The target was a bacterial MPN domain-containing protein. Its binding site ran from a helix with both hydrophobic and charged side chains, across a short helical turn and the loop after it, to a partly acidic stretch of strand and loop.

Target sequence: MLKIKKEHIEEIKKQGEEGYPYEICGFMLGKIDYENNIREVKEVLQVENQNKERANDRFEISPKDYLKVEDYAEKNGVQIIGIYHTHPDHPDKPSKTDLMFAQPDMSYIIMSVNNGKAENWRSWELDLEKNEFKEEKVEII

The starting design was an 89-residue, three-helix minibinder: DPLLERFRLLLAQIRSADLDPDEKDEYARRQSNGFFDGFERQLERYRREVREAPEPDPERAATRARDGESVAAVKRERDAFQRELDAAR

A model of the two together, with the target as the first chain:
């Protein structure tokens, strides 16, 4: 289950609308209750989409940005708990490419930005046993 | 084997990373550890669900045996990759 503040969702919406017609992406930083499988977002942090060839329907996060954000998270007593990205003019559902690169124990927010307006979003997590994304329950806090 | 295929994709991403050798070793360690820790947590939740199920499910039992073999294969690939990284440093 993902716990996230309305203000963080609104920030992701703003990023997605400003980045239209391109995919934007970023990290969710926070804390994990491993026993109950609960991730609580404390901060969202946009990074550059490094996929220049397919920026309209793909995203890529550089390894350098990953390391910088990991170091920042450690210094602030949080960790990377998820990744978000937008789908310009496509549903808030994971693509085959999204699934192929998904990591276990991560939340994946996918937000549709239809004709420049952020409309729908869902959170997903990898089910390794089934090799598929399953929709994650979200609690707005 | 979906687990092995996913791990091999992770290794390919690490190999292609534009990082200096020390950064690449750290990146590989964090990504690999995150992968295994996440998998082991999901596997433990799955095992608990099977134990607590109202009725036995033979298909889930067979899947559990296969998952053990998949984990062993992925660990061998991780160990081989770590040797590759050590040799390149």
């Amino acid at each position: 289950m993902l716990k996230i503040k309305k203000e963080h969702i609104e920030e992701i919406k703003k990023q997605g609308e400003e980045g239209y017609p391109y995919e934007i992406c970023g990290f969710m930083l926070g804390k994990i209750d491993y026993e109950n499988n609960i991730r609580e977002v404390k901060e969202v942090l946009q990074v550059e989409n490094q996929n220049k060839e397919r920026a309209n329907d793909r995203f890529e996060i550089s390894p350098k940005d990953y390391l910088k954000v990991e170091d920042y998270a450690e210094k602030n007593g949080v960790q990377i708990i998820g990744i978000y990205h937008t789908h310009p003019d496509h549903p808030d559902k994971p693509s085959k490419t999204d699934l192929m690169f998904a990591q276990p124990d991560m939340s994946y927010i996918i937000m549709s930005v239809n004709n420049g307006k952020a409309e729908n979003w869902r959170s997903w997590e990898l089910d390794l046993e089934k090799n598929e994304f399953k929709e994650e329950k979200v609690e707005i806090i | 084997d979906p687990l092995l295929e996913r791990f091999r994709l992770l290794l390919a991403q690490i190999r292609s990373a534009d990082l200096d050798p020390d950064e690449k070793d750290e990146y590989a360690r964090r990504q690999s550890n995150g992968f295994f820790d996440g998998f082991e947590r999901q596997l433990e939740r799955y095992r608990r669900e099977v134990r607590e199920a109202p009725e036995p499910d033979p298909e889930r039992a067979a899947t559990r045996a296969r998952d053990g073999e998949s984990v062993a294969a992925v660990k061998r690939e991780r160990d081989a990759f770590q040797r590759e990284l050590d040799a390149a440093r």

The structures were computed, and every effect on binding came from how a structure prediction model scored the interface, with nothing measured.

At the start, binder helix 1 lay against target L99 to A102. Helix 2 ran from the target helix bearing P63, Y66 and L67 toward target D105, L128 and E129, and helix 3 passed near the latter two. Each mutant was made from the best design so far, called the parent, and compared with it.

D67->L, in binder helix 3, scored far above the parent. The aspartate had made no consistent contact, whereas the leucine packed against target L128. It probably helped by covering a hydrophobic side chain while removing a negative charge near target E129. Contacts also shifted elsewhere, with binder L9 reaching target F101 and binder F35 reaching target Q103. The edit was carried forward.

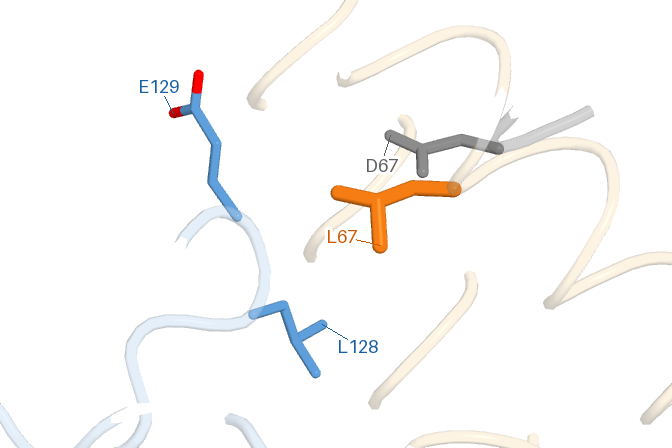
Binder D67->L beside target L128 and E129, with the old side chain in gray, the new one in orange and target residues in blue. Each close-up shows one of several predicted models, with close polar atoms joined by dashes; the text follows the consensus of the predictions, so the two can differ.

R64->V, a turn earlier in helix 3, scored above the parent and was kept. The arginine had rested on target E129 and formed a salt bridge with it. The valine only grazed that residue, while binder R60 came to lie against it. The salt bridge from position 64 thus seemed dispensable, perhaps because a compact side chain let the neighboring arginine take its place.

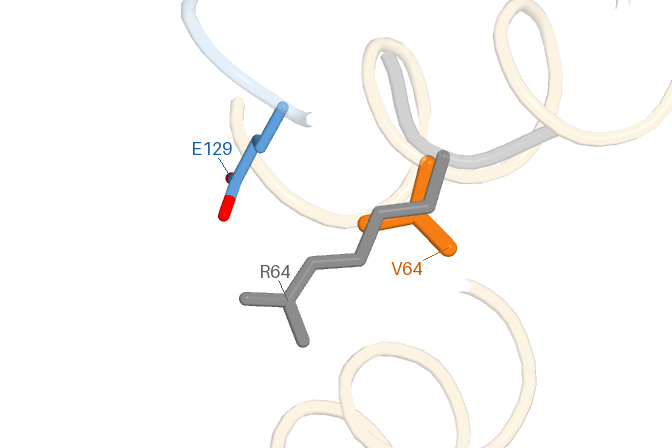
Binder R64->V next to target E129.

T63->K, also in helix 3, scored about level with the parent, which was retained. The threonine had only brushed target E129, and the lysine packed against it. Binder R45 also gained a salt bridge to target D105, but these additions brought no predicted benefit.

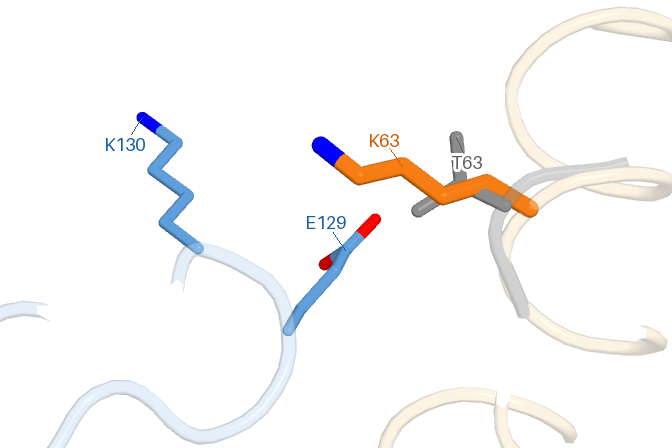
Binder T63->K with target E129 and K130.

With G38->Y in helix 2, the mutant scored far below the parent and was dropped. The glycine had made glancing contact with target P104 and D105, and the tyrosine pressed on both and on target L128. Meanwhile binder L9 came away from target F101, and binder F35 from target Q103. Glycine probably allowed the helix to sit close to this loop, so that a bulky ring gained its own contacts at the expense of the wider fit.

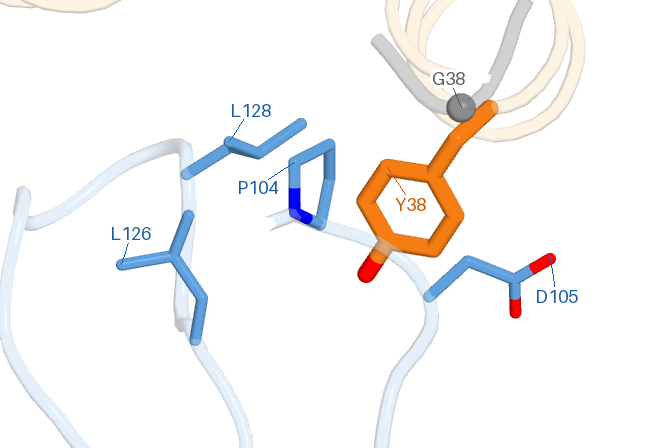
Binder G38->Y among target P104, D105, L126 and L128.

F35->K, in helix 2, scored much like the parent and was not kept. The phenylalanine had covered target Q103 and P104, while the lysine held only Q103. Among other shifts, binder Q42 gained a hydrogen bond to target D105. The lysine's long hydrocarbon stem may have stood in for part of the ring.

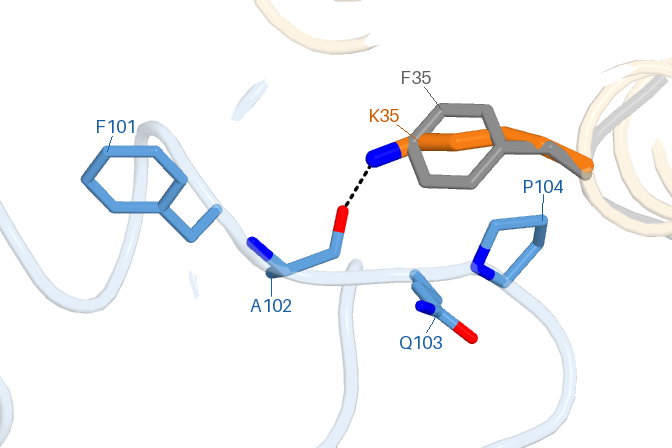
Binder F35->K alongside target F101 to P104.

T63->A scored neither above nor below the parent to any real degree, and was set aside. Alanine gave up the threonine's faint contact with target E129, and binder R60 stopped packing there too. Neither contact appeared essential.

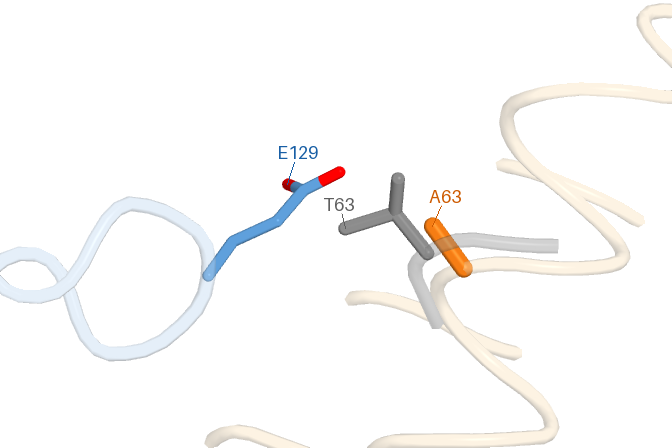
Binder T63->A near target E129.

In the loop after binder helix 1, A17->E scored on a par with the parent and was not adopted. Both alanine and glutamate lay against target P63. That contact may have needed only the base of the side chain, leaving the added charge in solvent.

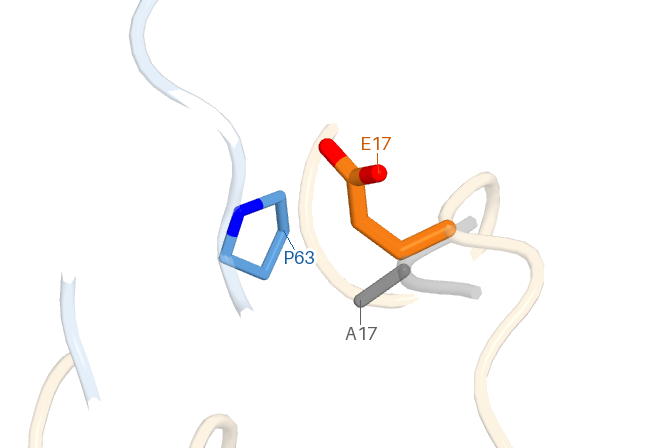
Binder A17->E beside target P63.

Q13->M, in helix 1, scored about the same as the parent, so glutamine stayed. Either side chain packed against target F101, and no other contact changed. The two are similar in length, and exchanging the amide for a more hydrophobic group apparently added little against this ring.

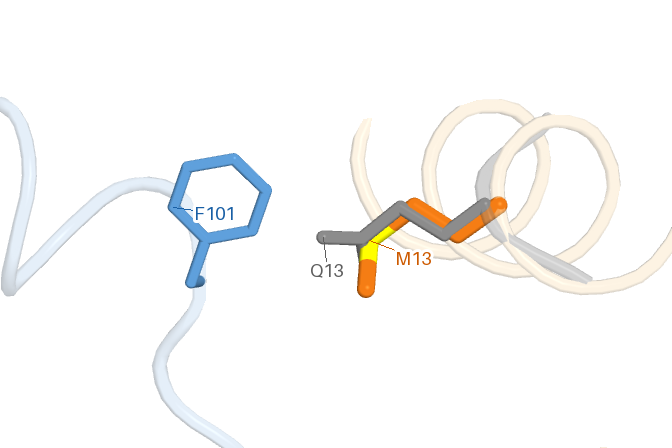
Binder Q13->M with target F101.

The helix 2 mutant Y27->W scored below the parent and was discarded. Tyrosine had spanned target P63 and Y66, but tryptophan touched only P63. The larger indole probably fitted this face of the target helix less well, and a new hydrogen bond from binder Q42 to target D105 did not make up the difference.

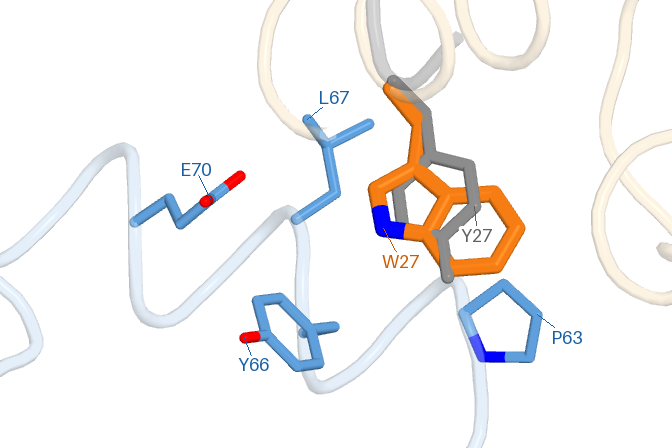
Binder Y27->W facing target P63, Y66, L67 and E70.

A80->E, late in helix 3, scored level with the parent and was left out. Neither residue had a lasting contact with the target, consistent with a position outside the interface. Binder R45 settled against target N37, to no evident effect.

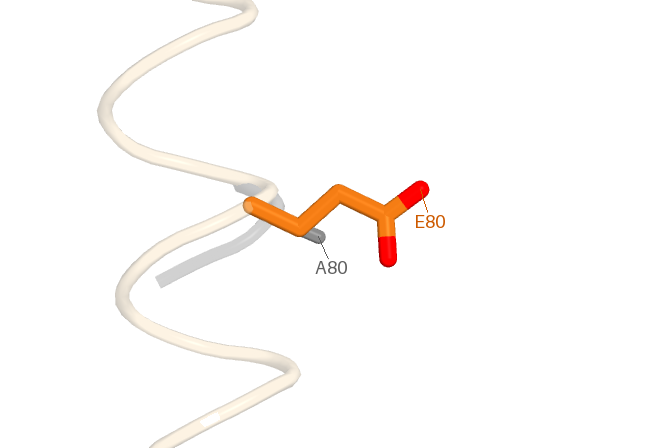
Binder A80->E, with no target residue near enough to be drawn.

T63->N scored close to the parent, which stayed in place. Asparagine lost the threonine's light touch on target E129, and binder R45 again met target N37. With lysine, alanine and asparagine all tolerated, binder position 63 appeared to be an undemanding spot on the rim.

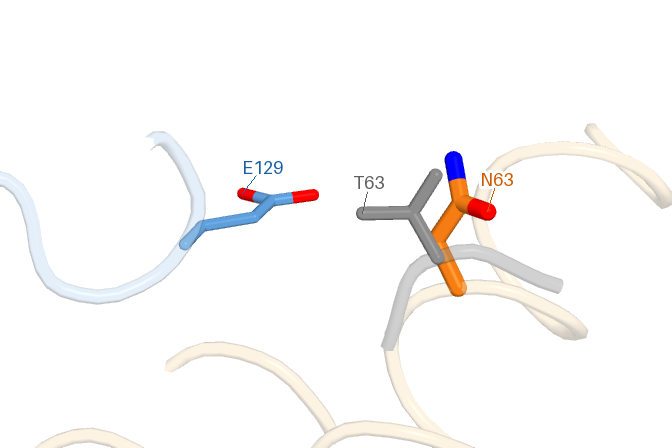
Binder T63->N near target E129.

R41->V, in helix 2, scored below the parent and was rejected. The arginine had both leaned on target Y34 and formed a salt bridge with target D105. Valine preserved only the Y34 contact. Losing the charge pair was the likely cost, although valine's weaker preference for helices may have contributed.

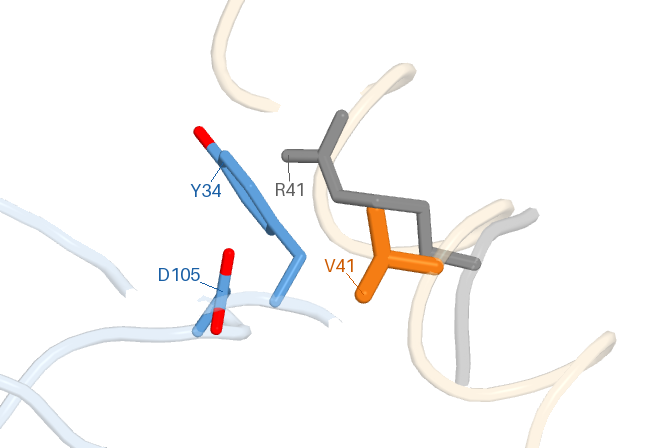
Binder R41->V with target Y34 and D105.

F39->A, in the same helix, scored above the parent and became the new parent. Phenylalanine had contacted target P104 and L128, and alanine retained only P104. Binder Q42 now packed against P104 as well and hydrogen-bonded to the backbone of target D105, while binder R6 gained a bond to the backbone of target M100. Some contacts went, including a hydrogen bond from binder Y46 to the backbone of target E129. Removing the ring plausibly let helix 2 settle against the target loop, with binder L67 still there to cover target L128.

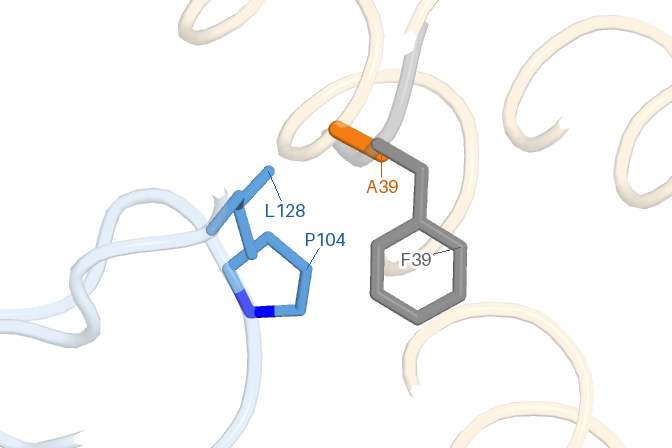
Binder F39->A beside target P104 and L128.

In helix 1, R6->M scored about even with this parent and was not carried forward. The arginine had hydrogen-bonded to target N131 and to the backbone of target L99, M100 and A102, while resting on target L126. Methionine lost those bonds and packed against A102 and L126. Burying a charged group carries a cost in lost hydration, which may explain why nonpolar contact could match an extensive polar network.

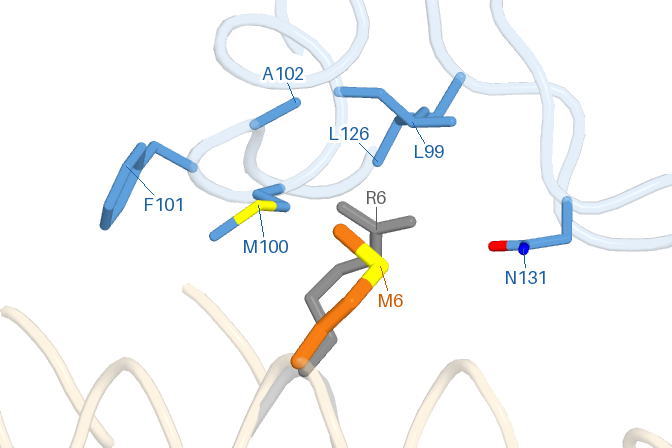
Binder R6->M among target L99 to A102, L126 and N131.

Q42->W, in helix 2, scored similarly to the parent, and glutamine was retained. Glutamine had touched target P104, D105 and L128 and bonded to the backbone of D105 and L126. Tryptophan kept a bond to the L126 backbone but lay along target D127 to E129, and binder Y46 exchanged its contacts with L128 for a hydrogen bond to E129. The gains and losses seemed to cancel.

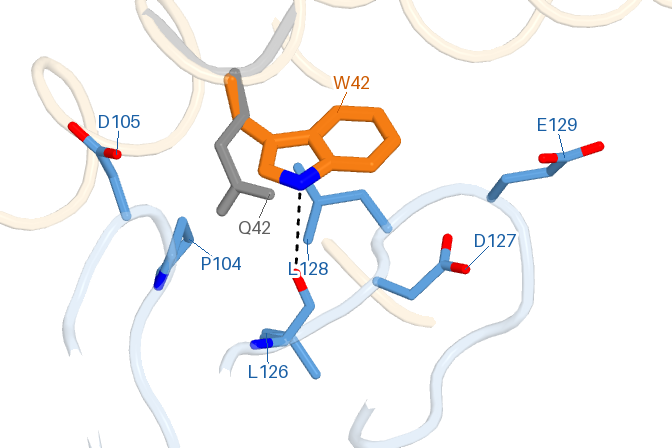
Binder Q42->W with target P104, D105 and L126 to E129.

The charge reversal E55->R, in the loop before binder helix 3, scored in line with the parent and was not kept. Neither side chain engaged the target steadily, so the charge was probably too remote to matter.

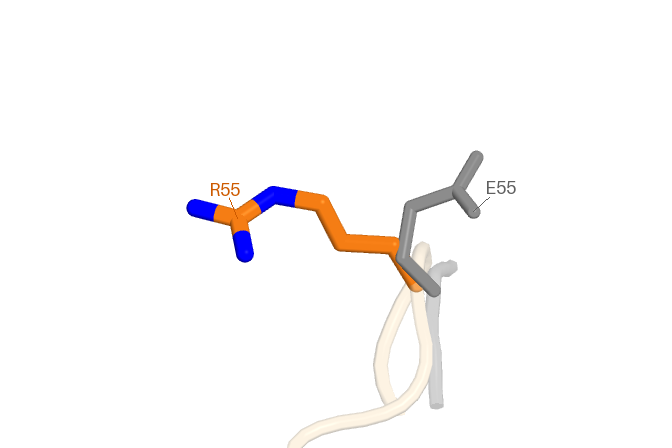
Binder E55->R, with no target residue close enough to show.

R6->L scored roughly equal to the parent, which remained unchanged. Leucine replaced the arginine's hydrogen bonds and its contact with target L126 by packing against target M100. Binder L9 also left target F101, and binder E23 lost its salt bridge to target K64. The contacts alone did not explain why so many losses were tolerated, though the result agreed with that for methionine.

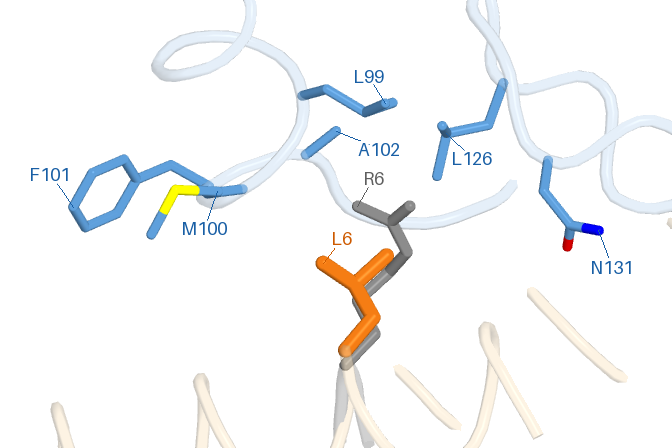
Binder R6->L among target L99 to A102, L126 and N131.

The best design overall carried F39->A/R64->V/D67->L and scored far above the start, with a confidently predicted interface.

Final sequence: DPLLERFRLLLAQIRSADLDPDEKDEYARRQSNGFFDGAERQLERYRREVREAPEPDPERAATVARLGESVAAVKRERDAFQRELDAAR

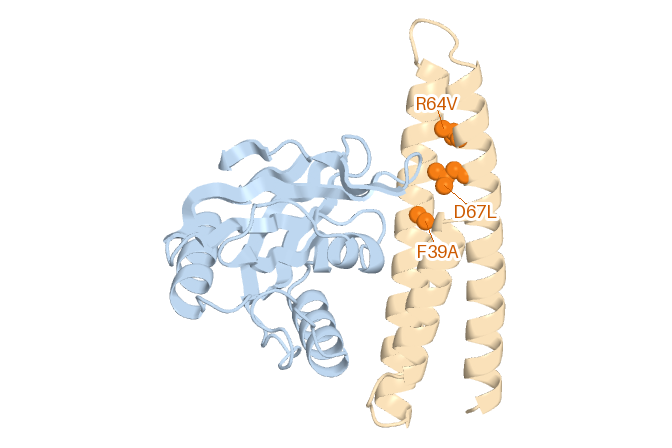
The whole final complex, with the target in pale blue, the binder in pale orange and the side chains that differ from the start as orange spheres.

Taken together, the predictions favored a hydrophobic side chain, here leucine, at binder position 67 to cover target L128, with compact valine preferred to arginine at binder position 64. Where helix 2 crossed target P104 and D105, they favored small residues: glycine at 38 and alanine at 39. On either side of that close approach, binder Y27 supplied a ring that reached both target P63 and Y66, and binder R41 supplied a long, positive partner for target D105.

Binder positions 6, 13, 17, 35, 42 and 63 touched the target but accepted the alternatives tried, and changing the charge at the remote positions 55 and 80 gained nothing. For predicted binding, the things to avoid in the binder were aspartate at 67, aromatic bulk at 38 or 39, an oversized ring at 27 and a short, uncharged residue at 41.